# Minibinder variants against 5'-nucleotidase

Target, 5'-nucleotidase: MEPALPGGLAHYGALGNHEFDNGPEGLIDPLLKKARFPILSANIKAKGPLASQISGLYFSYKNLSVGGEVVGIVGYTSKETPFLSNPGTNLVFEDEITALQLEVDKLKTLNVNKIIALGHSGFEMDKLIAQKVKGVDVVVGGHSNTFLYTGRPV

Starting binder: SARRELEAISFDARGNPRRVRVVPSDENGATLVDFPGPASRLLSVRVLSAGADELVAEVRAGDNVLSFRLRRER

Backbone model:
């Protein structure tokens, strides 16, 4: 489903493992090619013939300006996706924490004011990302019936 | 499209869940906002507003839409 963008504010998307159920071909068309907003993943790398086919259809991160702030959004995808779905052999799923830390470090050198990590790696990994990736202000995770917050006490 | 301000759940030292006002943290870790609901497809976020001490965002998965506000404690 491709949400319509109201009022000039853009959406940014992250891939769950089920987006790979129809193989890399189904990921590329229709999902990535028909996306109406940027699709983000910092920890997926394409190789072989797929690299040229998917080039430019997804990004590691995007920055946006909101209210005088620069907000960086960095995507991540479960590295267990090859065991849960059908991504094929030409998509490599790197460790979420390692890949996110690299992108966050890059964004910090660009003076990005707020960093959102957006992803679908499951409750336990989302918690680890929130605890371990330094420089991220908020992790927005999906896939859980549970609200989870590890912020400072009021 | 209904929007709701989200209270996050944090865990105390004994592991019991508690509802707390969600605030950005620059100490030992990031705030986690876990989108509820089992019928998600593509997860997306839209930043509605941001300031020095505040971030307001909307999260969407399929037909489920939630919003949250994070504020920095002083």
């Amino acid at each position: 489903m491709e949400p319509a963008l109201p009022g000039g504010l853009a959406h940014y998307g992250a891939l769950g493992n089920h987006e790979f159920d129809n193989g890399p071909e189904g990921l590329i068309d229709p999902l990535l090619k028909k996306a109406r907003f940027p699709i983000l993943s910092a920890n997926i790398k394409a190789k072989g013939p797929l690299a040229s086919q998917i080039s430019g259809l997804y990004f590691s991160y995007k920055n946006l300006s909101v209210g005088g702030e620069v907000v960086g959004i960095v995507g991540y995808t479960s590295k267990e996706t090859p065991f849960l779905s059908n991504p094929g052999t030409n998509l490599v799923f790197e460790d979420e924490i390692t890949a996110l830390q690299l992108e966050v470090d890059k964004l910090k050198t660009l003076n990005v004011n707020k960093i959102i990590a957006l992803g679908h790696s499951g409750f336990e990994m989302d918690k680890l990302i929130a605890q371990k990736v330094k420089g991220v202000d908020v992790v927005v995770g999906g896939h859980s019936n549970t609200f989870l917050y590890t912020g400072r006490p009021v | 499209s209904a929007r709701r301000e989200l209270e996050a759940i944090s865990f105390d030292a004994r592991g019991n869940p508690r509802r707390v006002r969600v605030v950005p943290s620059d100490e030992n870790g990031a705030t986690l906002v876990d989108f509820p609901g089992p019928a998600s497809r593509l997860l997306s976020v839209r930043v509605l507003s941001a300031g020095a001490d505040e971030l307001v965002a909307e999260v969407r998965a399929g037909d489920n839409v939630l919003s949250f506000r994070l504020r920095r404690e002083r």

None of these binders has been made or tested; all structures and binding effects are predictions.

## V22P/R41S/R46W

V22P/R41S/R46W reduces predicted target engagement relative to the starting baseline. Binder P22 loses valine's contact with target Y149, and proline generally suits strands poorly. W46 hydrogen-bonds to target H11 but gives up arginine's packing against L9 and A10, while loop position 41 stays marginal. Binder V47 and A50 also leave target V66.

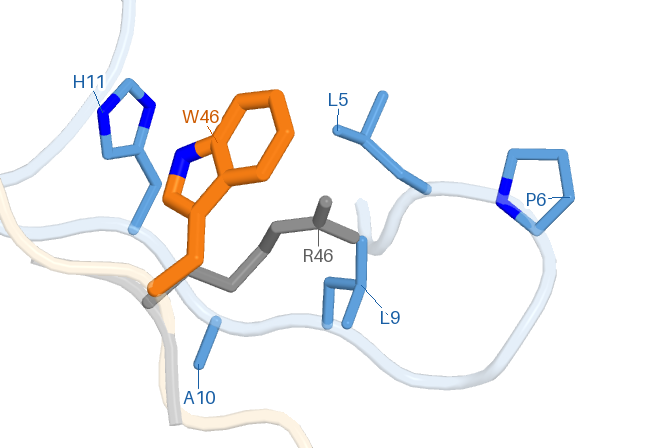
R46W near target L9, A10 and H11, with the old side chain gray, the new one orange and target residues blue. The close-ups each come from a single predicted structure, whose polar contacts are dashed; only those that persist from model to model count as bonds in the text.

## E7V/V33A/V45F

E7V/V33A/V45F: a worse binder in the prediction, with a shifted pose. Binder A33 loses valine's backbone pairing with target V139 and G141, and V7 now pairs with G141 instead. F45 keeps target L118 but trades I73 for I116 and V140. The disrupted strand pairing may be the cost, though no mutation is isolated.

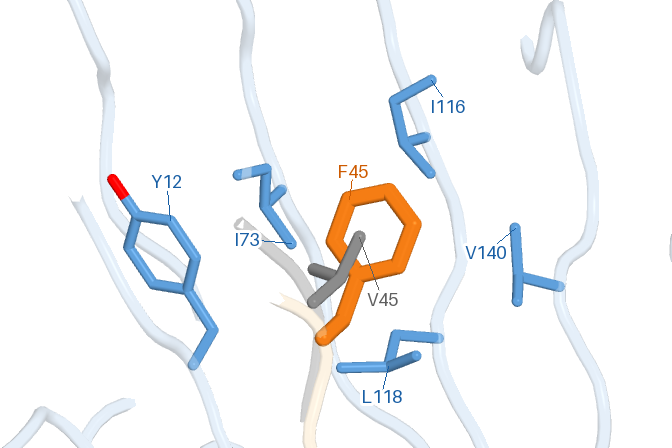
V45F among target Y12, I73, I116, L118 and V140.

## A30L/P36D/L70F

A30L/P36D/L70F seems to diminish predicted affinity. In the baseline, binder A30 nestles against target A130 and V136–V138, P36 touches target F147, and L70 meets target V138. Added bulk or charge could disturb these nonpolar contacts, but the variant has no reliable placement to examine.

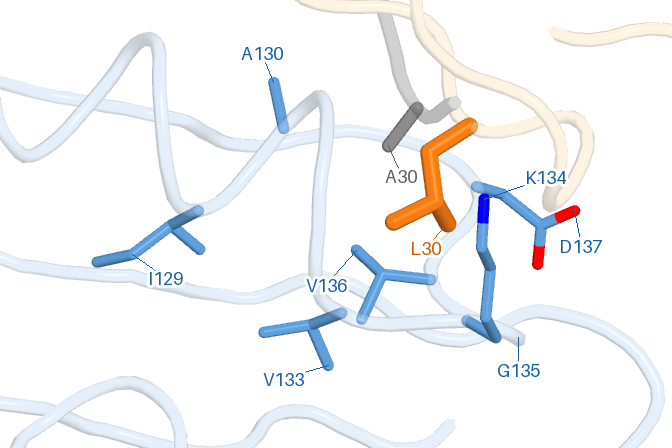
A30L near target A130, V136 and D137, with the variant overlaid on the earlier pose.

## V22L/L48R/R60G

With V22L/L48R/R60G, predicted engagement falls far below the baseline, and the binder's placement is uncertain. Binder V22 originally rests on target Y149, while L48 and R60 only graze target V66 and H11. Such light contacts hardly explain the drop; glycine might destabilize the binder's strand.

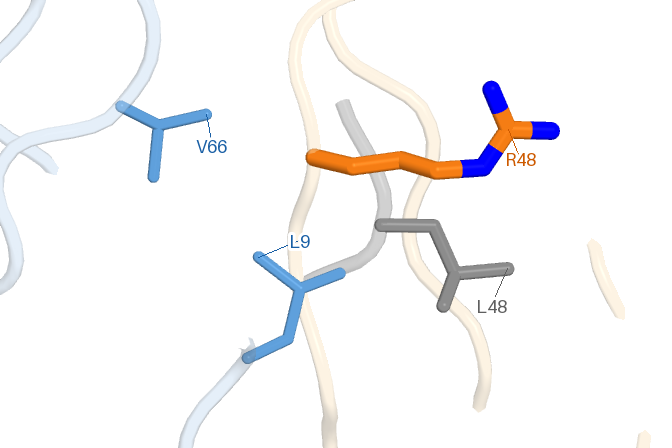
L48R near target L9 and V66.

## L6A/V22Y/T31D

L6A/V22Y/T31D: essentially no change in predicted binding, so the baseline stays. Binder D31 keeps threonine's hydrogen bonds to target D137 and V139, which use only backbone atoms. Y22 loses target Y149, suggesting that contact is dispensable, and position 6 has no stable contact either way.

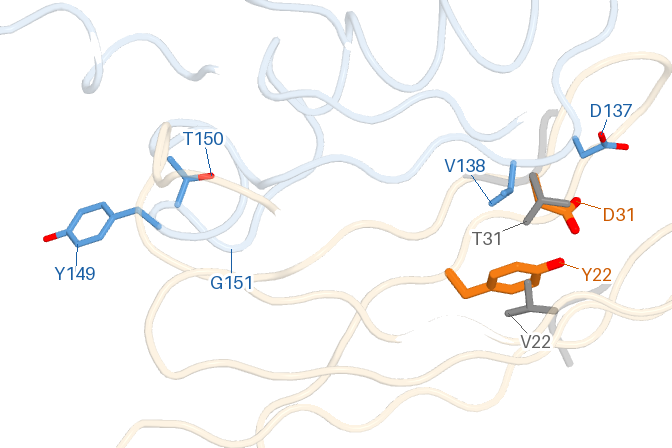
T31D and V22Y near target D137, V138 and Y149.

## L66M

L66M seems to leave predicted affinity intact and is not kept. Neither hydrophobic side chain at this binder strand position contacts the target consistently. Binder D34 moves away from the like-charged target D126 without evident benefit.

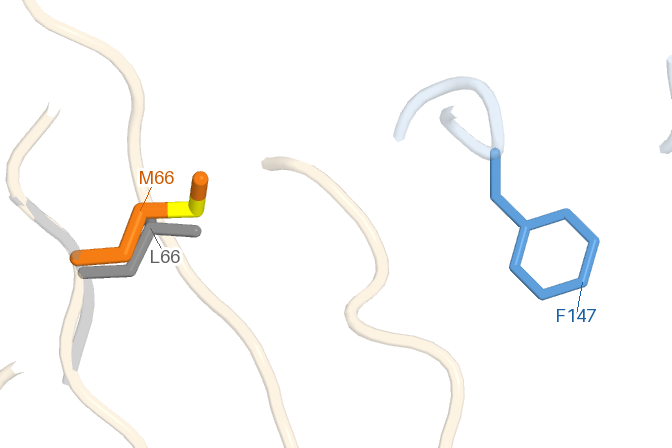
L66M near target F147.

## I9F/R21Q/L32D

Under I9F/R21Q/L32D, predicted engagement is comparable to the baseline, which stays, although the pose changes. Binder D32 loses leucine's packing on target D126, K127 and V139, and Q21 loses a faint contact with Y149. F9 newly packs against target L148 and pairs with the Y149 backbone, perhaps compensating.

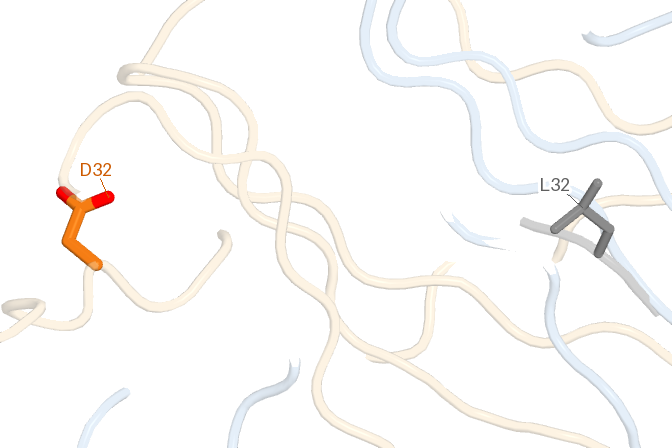
L32D with the old binder overlaid on the new pose and no target residue close enough to draw.

## L6V

L6V: a better predicted binder, and the new baseline. Neither residue at this first-strand position contacts the target steadily, so the effect is probably indirect. Elsewhere, binder R4 gains a salt bridge with target D137, binder L70 packs on D137, and binder L55 reaches target V71.

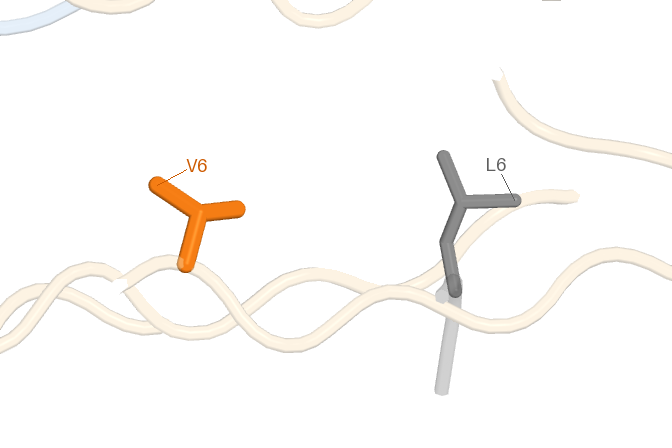
L6V with the old binder overlaid on the new pose and no target residue close enough to draw.

## R41A

R41A appears to preserve predicted affinity and is not adopted. The binder's loop loses a backbone hydrogen bond to target H120, while neighboring binder L42 gains packing on target E19. The arginine side chain seems to contribute little.

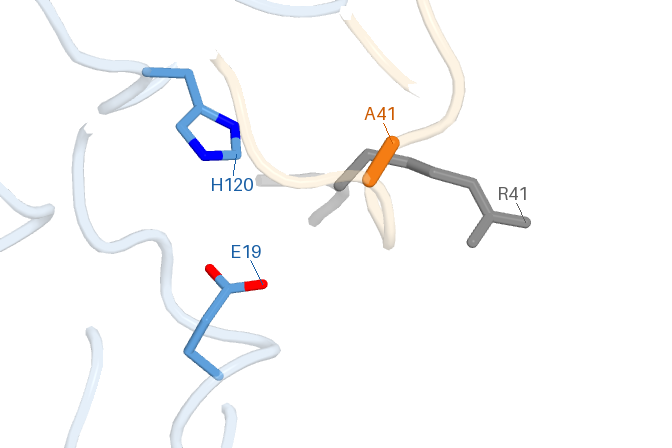
R41A near target E19 and H120.

## G37A/V45I/L55I

G37A/V45I/L55I greatly improves predicted engagement and becomes the baseline. Binder I45 keeps valine's packing on target I73 and L118, adds Y12 and I116, and extends backbone pairing to H11. Isoleucine is slightly larger and still favors strands, so it plausibly fills this hydrophobic patch better.

Binder I55 retains target I116 and trades V71 for K114, while loop residue A37 brushes target H143 and S144. Binder S40 and R72 gain hydrogen bonds to the backbones of target N17 and N113, respectively. The three mutations share the credit.

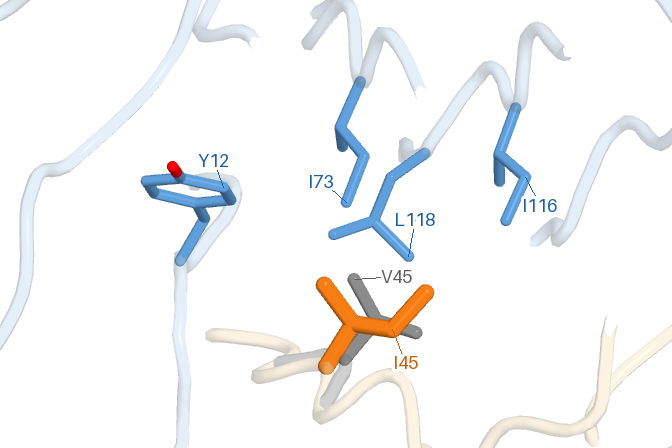
V45I among target Y12, I73, I116 and L118.

## A30P/F35W/L42M

A30P/F35W/L42M: a worse predicted binder. Binder P30, which has no amide hydrogen, loses the backbone bond to target A130. W35 still bonds to target G141 but loses pairing with H143. M42 adds packing on target A14 and I39 while losing its bond to E19. Extra packing apparently fails to replace backbone hydrogen bonds.

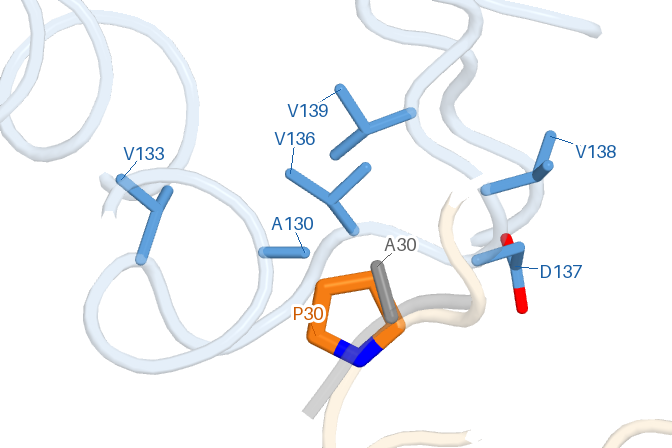
A30P beside target A130 and V136–V139.

## S40G

S40G seems to leave predicted affinity unchanged, and the baseline stands. Glycine keeps the binder loop's backbone pairing with target N17 and H18. Serine's additional bond to the N17 backbone disappears and looks expendable.

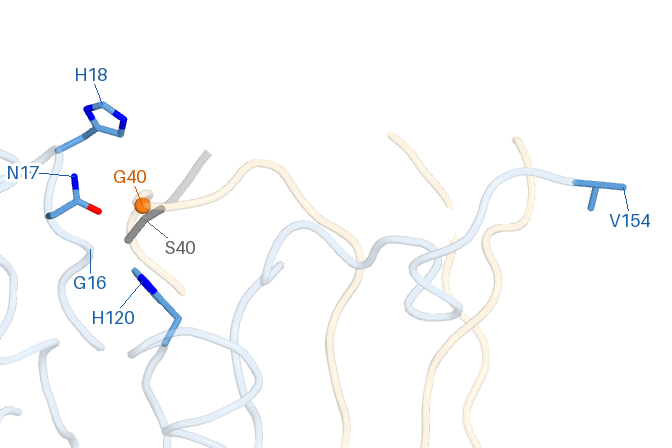
S40G near target G16, N17 and H18.

## R21Y

R21Y puts predicted engagement far below the baseline. Both residues pack from the binder's second strand onto target F123, so the local contact does not explain it. The rigid ring may unsettle the wider interface: binder R4 loses its bond to target V136, and binder S40 loses bonds to target N17 and H18.

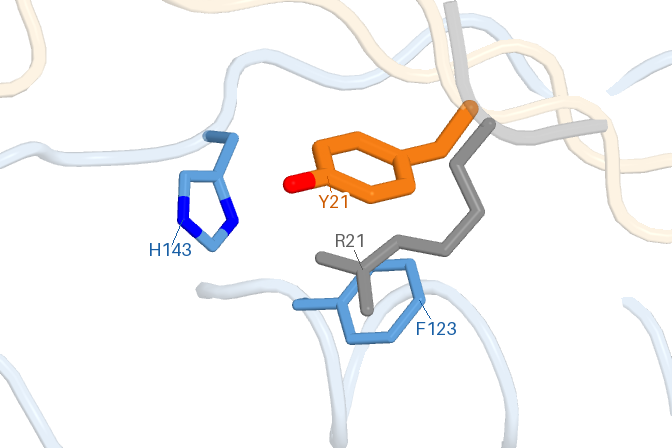
R21Y near target F123 and H143.

## S44A

S44A: no appreciable change in predicted binding, and the baseline is retained. Alanine keeps this binder strand position against target F37 and adds H11, so the hydroxyl appears unnecessary.

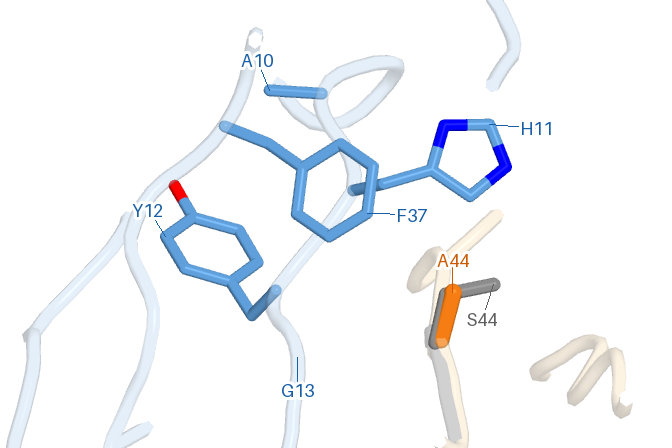
S44A near target H11 and F37.

## R21M/R46H/R72T

R21M/R46H/R72T seems to diminish predicted affinity sharply. Binder M21 still meets target F123, and H46 keeps target H11 but loses G8. The shorter, neutral T72 forfeits arginine's salt bridge with target D137 and hydrogen bonds to N113. That is a plausible cause, but position 21 is also sensitive.

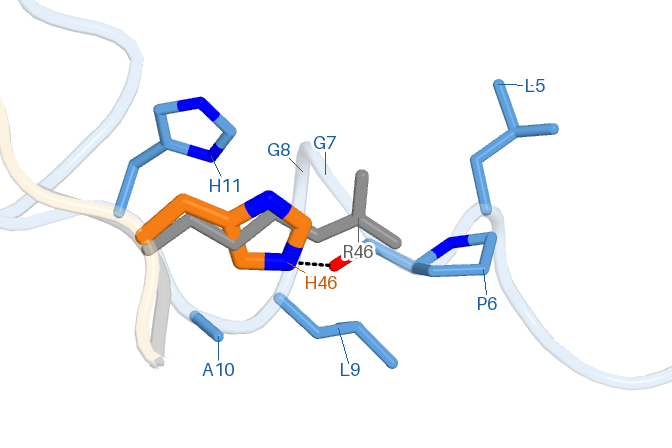
R46H near target G8 and H11.

## T31Q

Predicted engagement with T31Q is greatly reduced relative to the baseline. Binder Q31 keeps backbone pairing with target V139 but loses D137, and binder R4 releases target V136. Aspartate preserved this pairing in an earlier background, so glutamine's length may matter more than the loss of threonine.

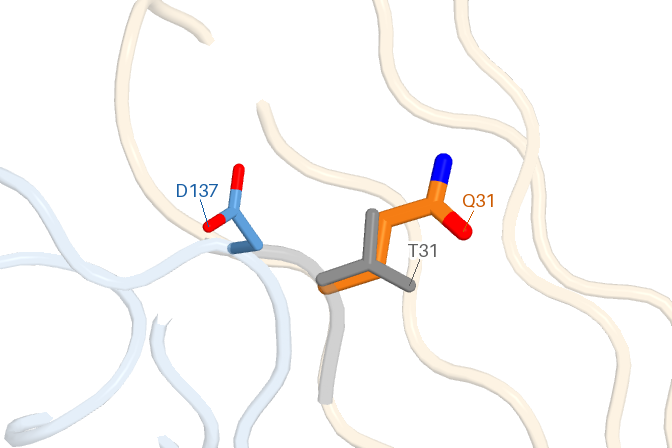
T31Q beside target D137.

## R41N

R41N: about the same predicted binding, so it is not carried forward. Binder N41 gives up packing on target H18, hydrogen-bonds to H120 and pairs with the G16 backbone. Binder S40 loses its bonds to target N17 and H18, suggesting this loop has alternative ways to attach.

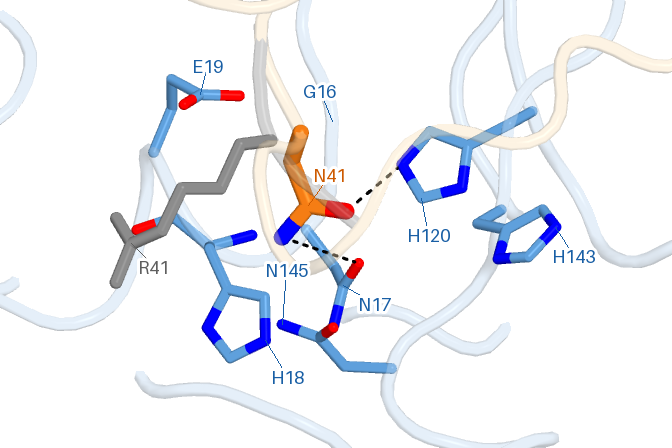
R41N near target G16, H18 and H120.

## V6L/A30E/R72G

V6L/A30E/R72G appears to weaken predicted affinity severely, and the pose moves. Restored binder L6 touches target Y149. E30 loses alanine's backbone bond to target A130 and its packing on V136–V138, perhaps through bulk or repulsion by D137. G72 abandons target N113 and D137, although binder R74 takes over the salt bridge.

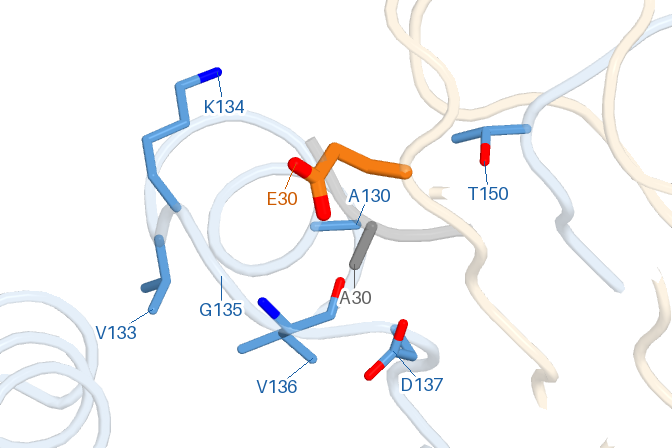
A30E near target A130, D137 and T150.

## V6A/D34A/S40E

V6A/D34A/S40E leaves predicted engagement far lower than the baseline's. Binder A6 loses a faint contact with target V138. A34 removes a like charge near target D126 but loses packing on H143. E40 lies against target N17, H18 and S144 without serine's backbone pairing, which glycine preserved, so its size or charge may interfere.

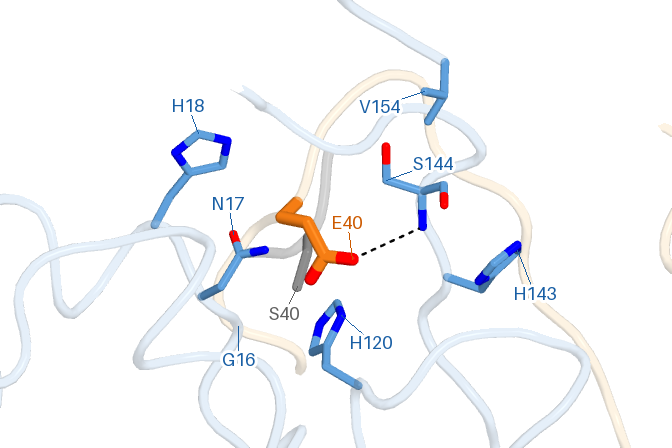
S40E near target N17, H18 and S144.

## Final design

The best design carries L6V/G37A/V45I/L55I. It is predicted to bind far better than the start, with a confidently modelled interface.

Final binder: SARREVEAISFDARGNPRRVRVVPSDENGATLVDFPAPASRLLSIRVLSAGADEIVAEVRAGDNVLSFRLRRER

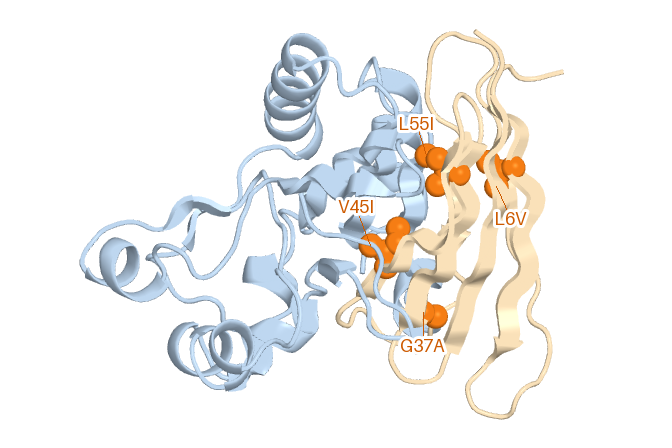
The final complex, with the target pale blue, the binder pale orange and side chains that differ from the start as orange spheres.

## What the target wants

The predictions favor backbone pairing along two stretches of target strand. Binder T31, V33 and F35 pair with target D137, V139, G141 and H143, while binder L43 and I45 pair with target A14, Y12 and H11.

Hydrophobic side chains accompany that pairing. The favored set has isoleucine at binder 45 and 55 around target I116, L43 on target L118, V47 on target L64 and V66, and V59, F68 and L70 over target V138 and V140. At the edges, the models favor binder R4 and R72 by target D137, R21 on target F123, and valine over leucine at binder 6.

Small residues appear to suit binder positions 30 and 40, while 41 and 44 tolerate the single substitutions tried. The clearest mutations to avoid are R21Y and T31Q. Enlarging A30, removing R72 and introducing S40E also accompany weaker predicted binding, though only in combination with other mutations.